Biochemist: The target is halocyanin, a blue copper protein from Halobacteria, or possibly one domain of it.

Target: MVTDGDQYYFDPIGLFVEPGTTATWVNVSGAHSTVAYAESNDQAETTRIPSDAEPWSSEVLSEADATFEHTLETTGTYDYFCGPHKSLGMIGRLVVGEPGGPATEGQPPDGELPDSQTIVDQGAVSYGDFAG

Starting nanobody: QVQLQESGGGLVQAGGSLRLSCAVSGSSLSILLVGWYRQAPGKQREFVASILTDGTTYYRDSVKGRFTISRDNAKNTVYLQMNSLKPEDTAVYYCNAADVREYRGGRGPDYWGQGTQVTVSS

Predicted structure:
Amino acid sequence: MVTDGDQYYFDPIGLFVEPGTTATWVNVSGAHSTVAYAESNDQAETTRIPSDAEPWSSEVLSEADATFEHTLETTGTYDYFCGPHKSLGMIGRLVVGEPGGPATEGQPPDGELPDSQTIVDQGAVSYGDFAG
Amino acid sequence: QVQLQESGGGLVQAGGSLRLSCAVSGSSLSILLVGWYRQAPGKQREFVASILTDGTTYYRDSVKGRFTISRDNAKNTVYLQMNSLKPEDTAVYYCNAADVREYRGGRGPDYWGQGTQVTVSS
């Protein structure tokens, strides 16, 4: 999770993991959170994680190297956002095992994400490569 | 063009209080994400607090319970009430704003004030 001048982003913006992997978000700079696009999270406008997946919502991490962890069991595509910077388009994507679920259709309300199959094929999509 | 003007800094004894103001011109608070940041000499600028367009607030853990961010739409001004000040709160405090309509993919122009010095003596 990065603040770099006038940029707020997740890097990589797209990441492939195997089912059962514990993903770790590391706060590099600034103050950020990671929140799944899930109905249980009030700030989320839509659901963009697999229907039987465990949602998550971190606190705001404001210290360098602070971390948040979430274990990803259910196969599919998971879209997430930064609470403080959602309206600025700070969003990301995980693909667990293979693409699937509601996130495979359209784009999130807050911006664009790499195609799920591209993430699987490449293992990770950097923010810099995707944003241009 | 959005312009930000901080005021209210100064010298205060530990345990004291200050209220910082960020007067905004050139845009409305209804479309701005506004935050307070601080930078001590030799350190990186760090987040303190923010208030979103819908009024939701976020705080750095070390200031939670002591600092309160608020806004007054009639005065187009954002405030940081700082209570129970400690010497480690000594820094230049900066106001920052982002116009949510101008951002795409986490990128856009942000606006900074010139900063106001807060010094907390022990």

What is the site like?

Structural biologist: It is mostly loops, with some strand and helix, including the target's N-terminal stretch and Gly83 to Gly89. Numbering is sequential along each chain, with no antibody scheme. All structures and binding effects here are computed estimates that experiments would have to confirm.

Biochemist: Each step alters the parent sequence, the best nanobody so far. Is alanine in place of Val100, with arginine in place of Asp110, an upgrade?

Structural biologist: No, it's a large predicted downgrade. In CDR3, Val100 rests against target Leu88, while Asp110 grazes target Gly5, Asp6 and Tyr8. The variant has no reliable pose, so neither substitution can be singled out.

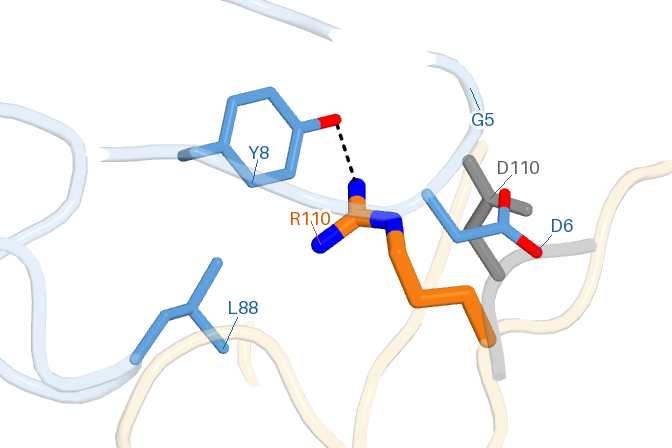
Arginine in place of Asp110 near target Gly5, Asp6 and Tyr8, with the old side chain gray, the new one orange and target residues blue. In every panel, a dashed line is a polar contact in that particular model; a bond that most other predictions lack is treated as absent in the text.

Biochemist: Which way does affinity shift with valine in place of Ala98 and serine in place of Gly105?

Structural biologist: Downward, in the prediction. Ala98 touches target Leu88, and the Gly105 backbone hydrogen-bonds to target Tyr127. Valine's branching or the loss of glycine's flexibility might disturb CDR3, but the variant's placement is too uncertain to tell.

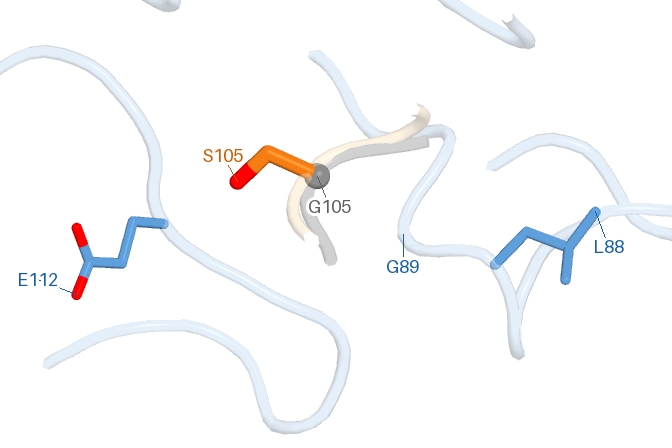
Serine in place of Gly105, with target Leu88 and Gly89.

Biochemist: Would tyrosine in place of Arg104 and leucine in place of Gly106 be an improvement?

Structural biologist: No, a large predicted setback. Arg104 only brushes target Leu88, but Gly106 makes backbone-to-backbone hydrogen bonds with target Tyr8 and Leu88. No dependable pose emerges; such a close approach may leave no room for leucine.

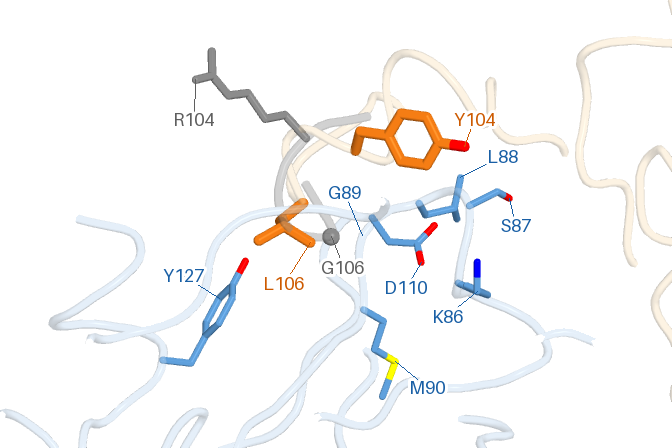
Tyrosine in place of Arg104 and leucine in place of Gly106, overlaid on the parent's pose near target Leu88, Gly89 and Tyr127.

Biochemist: Any benefit from phenylalanine in place of Leu52, isoleucine in place of Val100 and lysine in place of Pro109?

Structural biologist: None; the set is a predicted liability. Leu52, in CDR2, lies against target Pro84, Val100 meets target Leu88, and Pro109 skims target Asp6. The variant cannot be placed confidently, leaving the cause open.

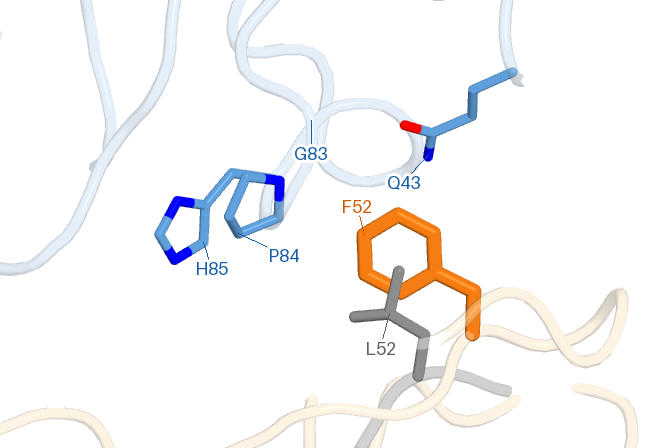
Phenylalanine in place of Leu52, with target Gly83, Pro84 and His85.

Biochemist: How does affinity change with asparagine in place of Leu52?

Structural biologist: Predicted affinity rises. Leucine's nonpolar contact with target Pro84 gives way to a hydrogen bond with target Ser87, suggesting that this spot rewards a polar partner. Asn52 joins the parent sequence.

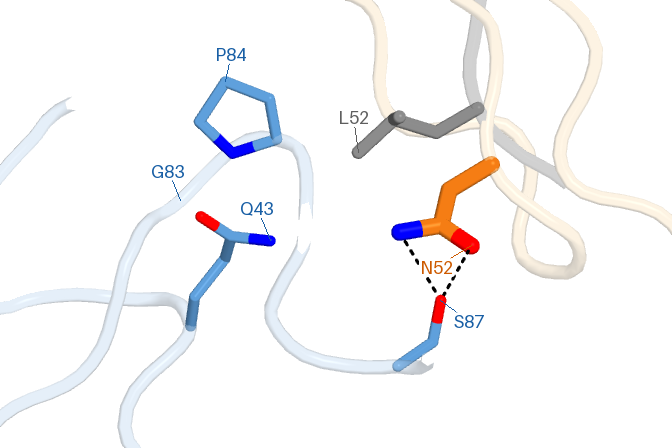
Asparagine in place of Leu52, with target Pro84 and Ser87.

Biochemist: Is asparagine in place of Val100, with lysine in place of Gly108, an upgrade?

Structural biologist: No, the prediction is a steep downgrade, without a trustworthy pose. Val100 lies against target Ser87 and Leu88, whereas Gly108 has no lasting contact. A polar amide may suit Leu88 poorly, though the lysine could also be responsible.

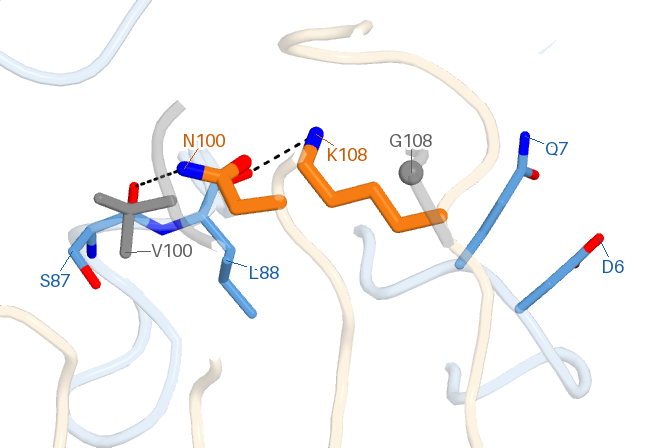
Asparagine in place of Val100 and lysine in place of Gly108, with target Asp6, Gln7, Ser87 and Leu88.

Biochemist: Where does affinity go with isoleucine in place of Leu33 and glutamate in place of Asn52?

Structural biologist: Upward; it likely rises. In CDR1, Ile33 keeps leucine's contact with target Leu88. Glu52 retains the hydrogen bond to target Ser87, reaches the backbone of Lys86 and Ser87, and touches Pro84. A carboxylate accepts hydrogen bonds well from backbone amides, which may explain the gain, although the substitutions arrive together. Both are kept.

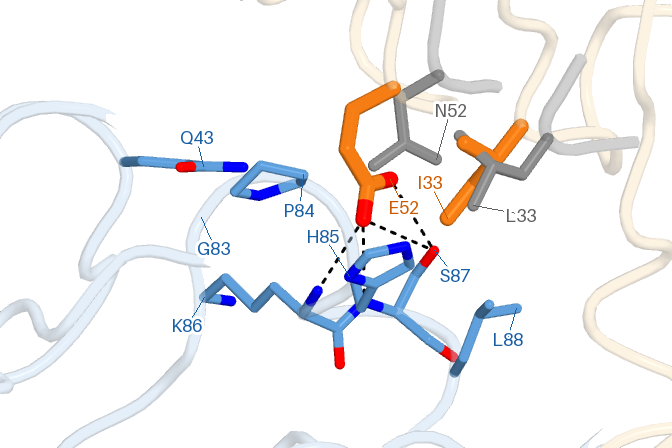
Isoleucine in place of Leu33 and glutamate in place of Asn52, with target Pro84, Lys86, Ser87 and Leu88.

Biochemist: Do arginine in place of Glu52 and isoleucine in place of Val100 improve on that?

Structural biologist: No, they are predicted to be far worse, and the pose is unresolved. Arginine donates hydrogen bonds, so it probably cannot take over glutamate's role at target Lys86 and Ser87. Isoleucine also adds bulk where valine meets target Ser87 and Leu88.

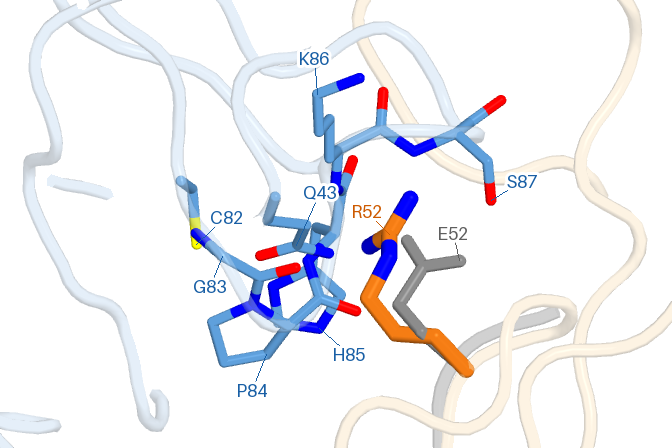
Arginine in place of Glu52, overlaid on the parent's pose beside target Pro84, Lys86 and Ser87.

Biochemist: Any benefit from threonine in place of Gly106?

Structural biologist: None; it's a major predicted liability. Threonine touches target Gly89 and hydrogen-bonds to target Tyr127, but glycine's backbone bonds to Tyr8 and Leu88 disappear. The nanobody's Gly105 and Arg107 also lose their hold on Tyr127. A side chain here seems to displace the loop.

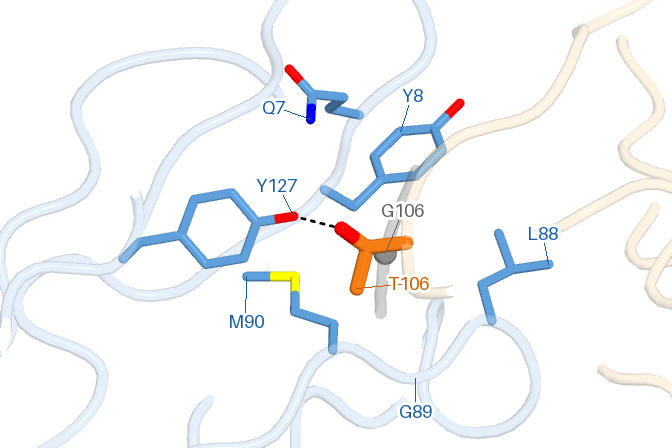
Threonine in place of Gly106, with target Tyr8, Leu88, Gly89 and Tyr127.

Biochemist: What happens with leucine in place of Ile33, tryptophan in place of Tyr59 and leucine in place of Asp110?

Structural biologist: Predicted affinity falls. Position 33 still meets target Leu88, and position 59 still only grazes target Val60. Leu110 touches target Asp6 but gives up aspartate's hydrogen bond and packing with Tyr8. The nanobody's Tyr103 gains a bond to the Asp6 backbone, while Glu52 loses target Pro84 and its bonds to the target backbone. Those polar losses plausibly outweigh the gains.

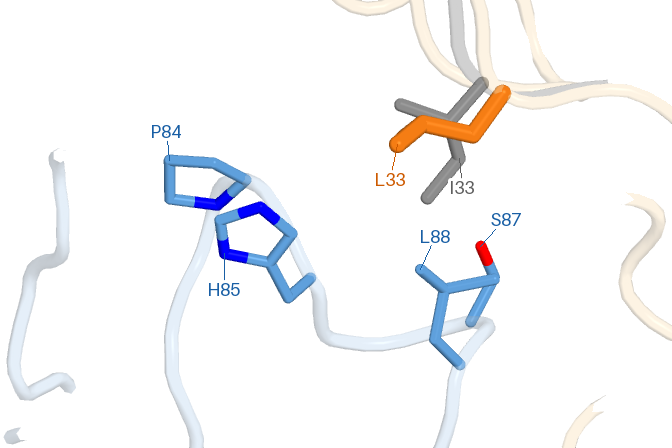
Leucine in place of Ile33, with target His85 and Leu88.

Biochemist: Is serine in place of Thr56, with leucine in place of Ala98, an upgrade?

Structural biologist: Yes, a predicted upgrade, and both carry forward. Ser56 eases away from target Gln43, while Leu98 reaches target Tyr8 as well as Leu88. The nanobody's Phe47 gains contact with target Ser62, though Asp110 loses its packing against Tyr8 and nears the like-charged Asp6. Better nonpolar filling by leucine is a plausible but unisolated cause.

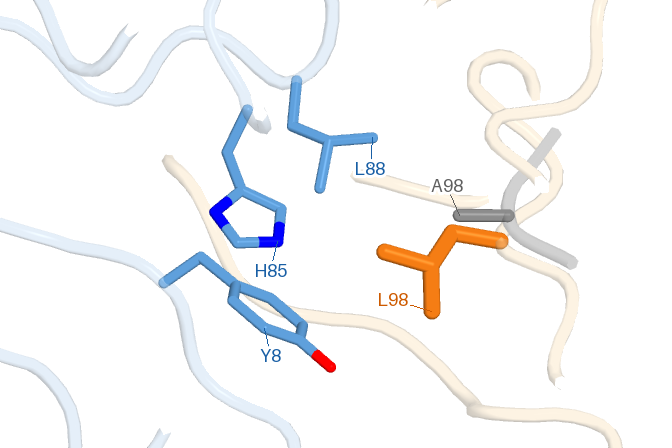
Leucine in place of Ala98, with target Tyr8, His85 and Leu88.

Biochemist: Which way does affinity move with arginine in place of Ser50, serine in place of Gly106 and glutamate in place of Asp110?

Structural biologist: Sharply downward, by prediction, with no credible pose. In the parent sequence, Ser50 brushes target Pro84, while the Gly106 backbone and Asp110 hydrogen-bond to target Tyr8. Given the threonine result, losing glycine is a suspect, but so is the bulky arginine.

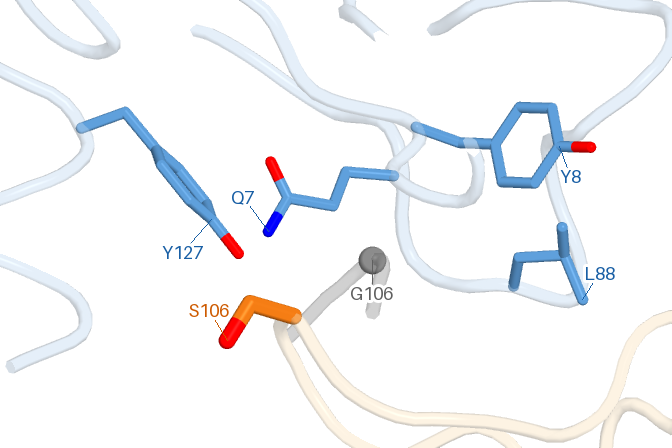
Serine in place of Gly106, overlaid on the parent's pose near target Tyr8, Leu88 and Tyr127.

Biochemist: Are glutamate in place of Asp54 and aspartate in place of Arg107 an improvement?

Structural biologist: No, a predicted setback. Glu54 turns a glancing contact with target Gln43 into a hydrogen bond. However, Asp107 forfeits arginine's contact with target Gln7 and bond to Tyr127, and sits near the negative Asp6, which probably repels it. The nanobody's Leu98 also loses target Leu88.

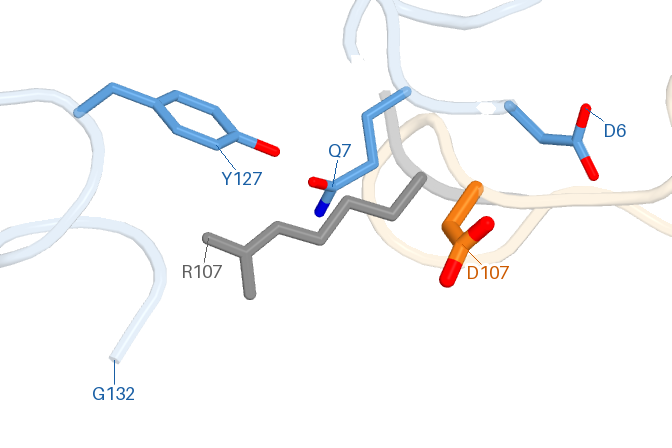
Aspartate in place of Arg107, with target Asp6, Gln7 and Tyr127.

Biochemist: Any benefit from leucine in place of Glu52 and serine in place of Thr53?

Structural biologist: None; it's a severe predicted liability, and the pose becomes uncertain. Thr53 scarcely reaches target Ser87, so I suspect the leucine, which cannot make glutamate's hydrogen bonds to target Lys86 and Ser87. That fits the earlier gain on replacing Leu52.

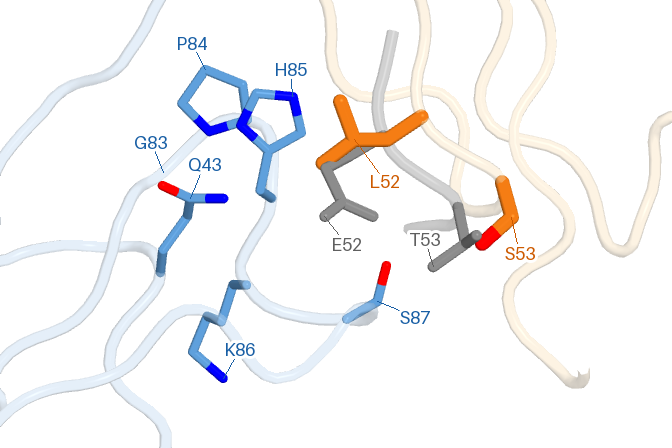
Leucine in place of Glu52 and serine in place of Thr53, with target Pro84, Lys86 and Ser87.

Biochemist: How does affinity respond to proline in place of Val100, asparagine in place of Gly108 and glutamate in place of Asp110?

Structural biologist: Predicted affinity rises, and all three stay. Pro100 keeps valine's contacts with target Ser87 and Leu88, perhaps stiffening CDR3. Asn108 rests against target Tyr8 and Leu88, where glycine only skimmed Asp6. Glu110 keeps the Tyr8 hydrogen bond, touches target Gly5, and adds bonds to Thr3 and the Asp6 backbone, despite that residue's nearby charge. The nanobody's Tyr103 now bonds to the Tyr8 backbone, and Gly106 takes over the Tyr127 bond from Gly105. The credit cannot be divided, and Glu110 also appeared in a losing combination.

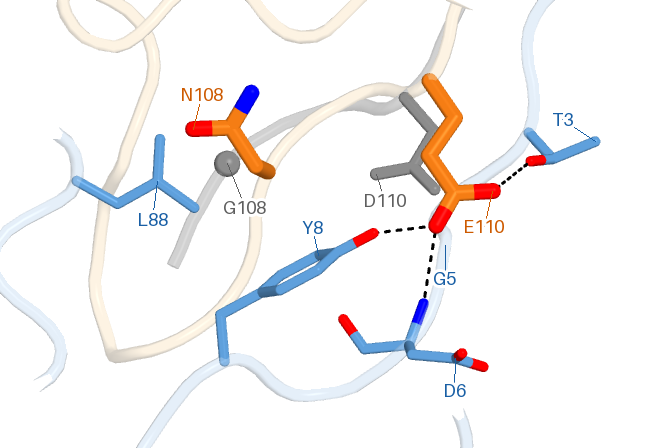
Asparagine in place of Gly108 and glutamate in place of Asp110, with target Thr3, Gly5, Asp6, Tyr8 and Leu88.

Biochemist: Which design is best overall?

Structural biologist: That last one, which has a confidently modelled interface and is predicted to bind far better than the start.

Final nanobody: QVQLQESGGGLVQAGGSLRLSCAVSGSSLSILIVGWYRQAPGKQREFVASIETDGSTYYRDSVKGRFTISRDNAKNTVYLQMNSLKPEDTAVYYCNALDPREYRGGRNPEYWGQGTQVTVSS

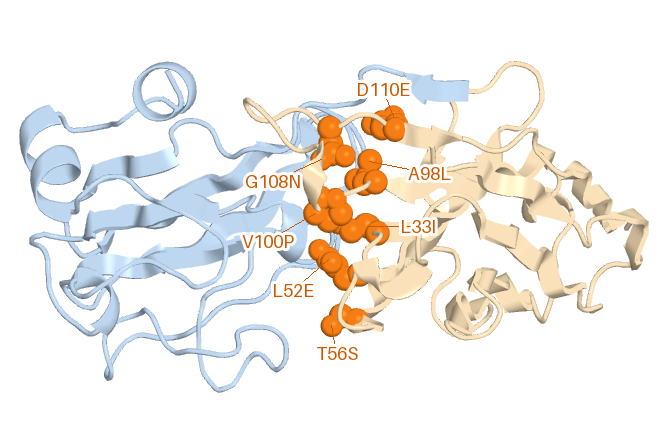
The final complex, with the target pale blue, the nanobody pale orange and side chains that differ from the start as orange spheres.

Biochemist: So what does this target want from a binder?

Structural biologist: The predictions favor nonpolar side chains around target Leu88 and Tyr8, supplied by Ile33, Leu98, Pro100 and Tyr103, with Asn108 alongside. They favor a hydrogen-bond acceptor at position 52, glutamate in the best design, facing target Lys86 and Ser87. Glycine at 106 lets the CDR3 backbone approach the target closely, while Arg107 and Glu110 hydrogen-bond along its N-terminal stretch.

Unchanged nanobody residues contribute too: Phe47 and Tyr58 lie against target Val60, Arg60 forms a salt bridge with target Glu63, and Trp112 meets target Met1 and Thr3.

The predictions argue against a side chain at 106 and leucine at 52. Less firmly, because these came in combinations, they disfavor phenylalanine or arginine at 52, aspartate at 107, leucine or arginine at 110, and alanine, asparagine or isoleucine at 100.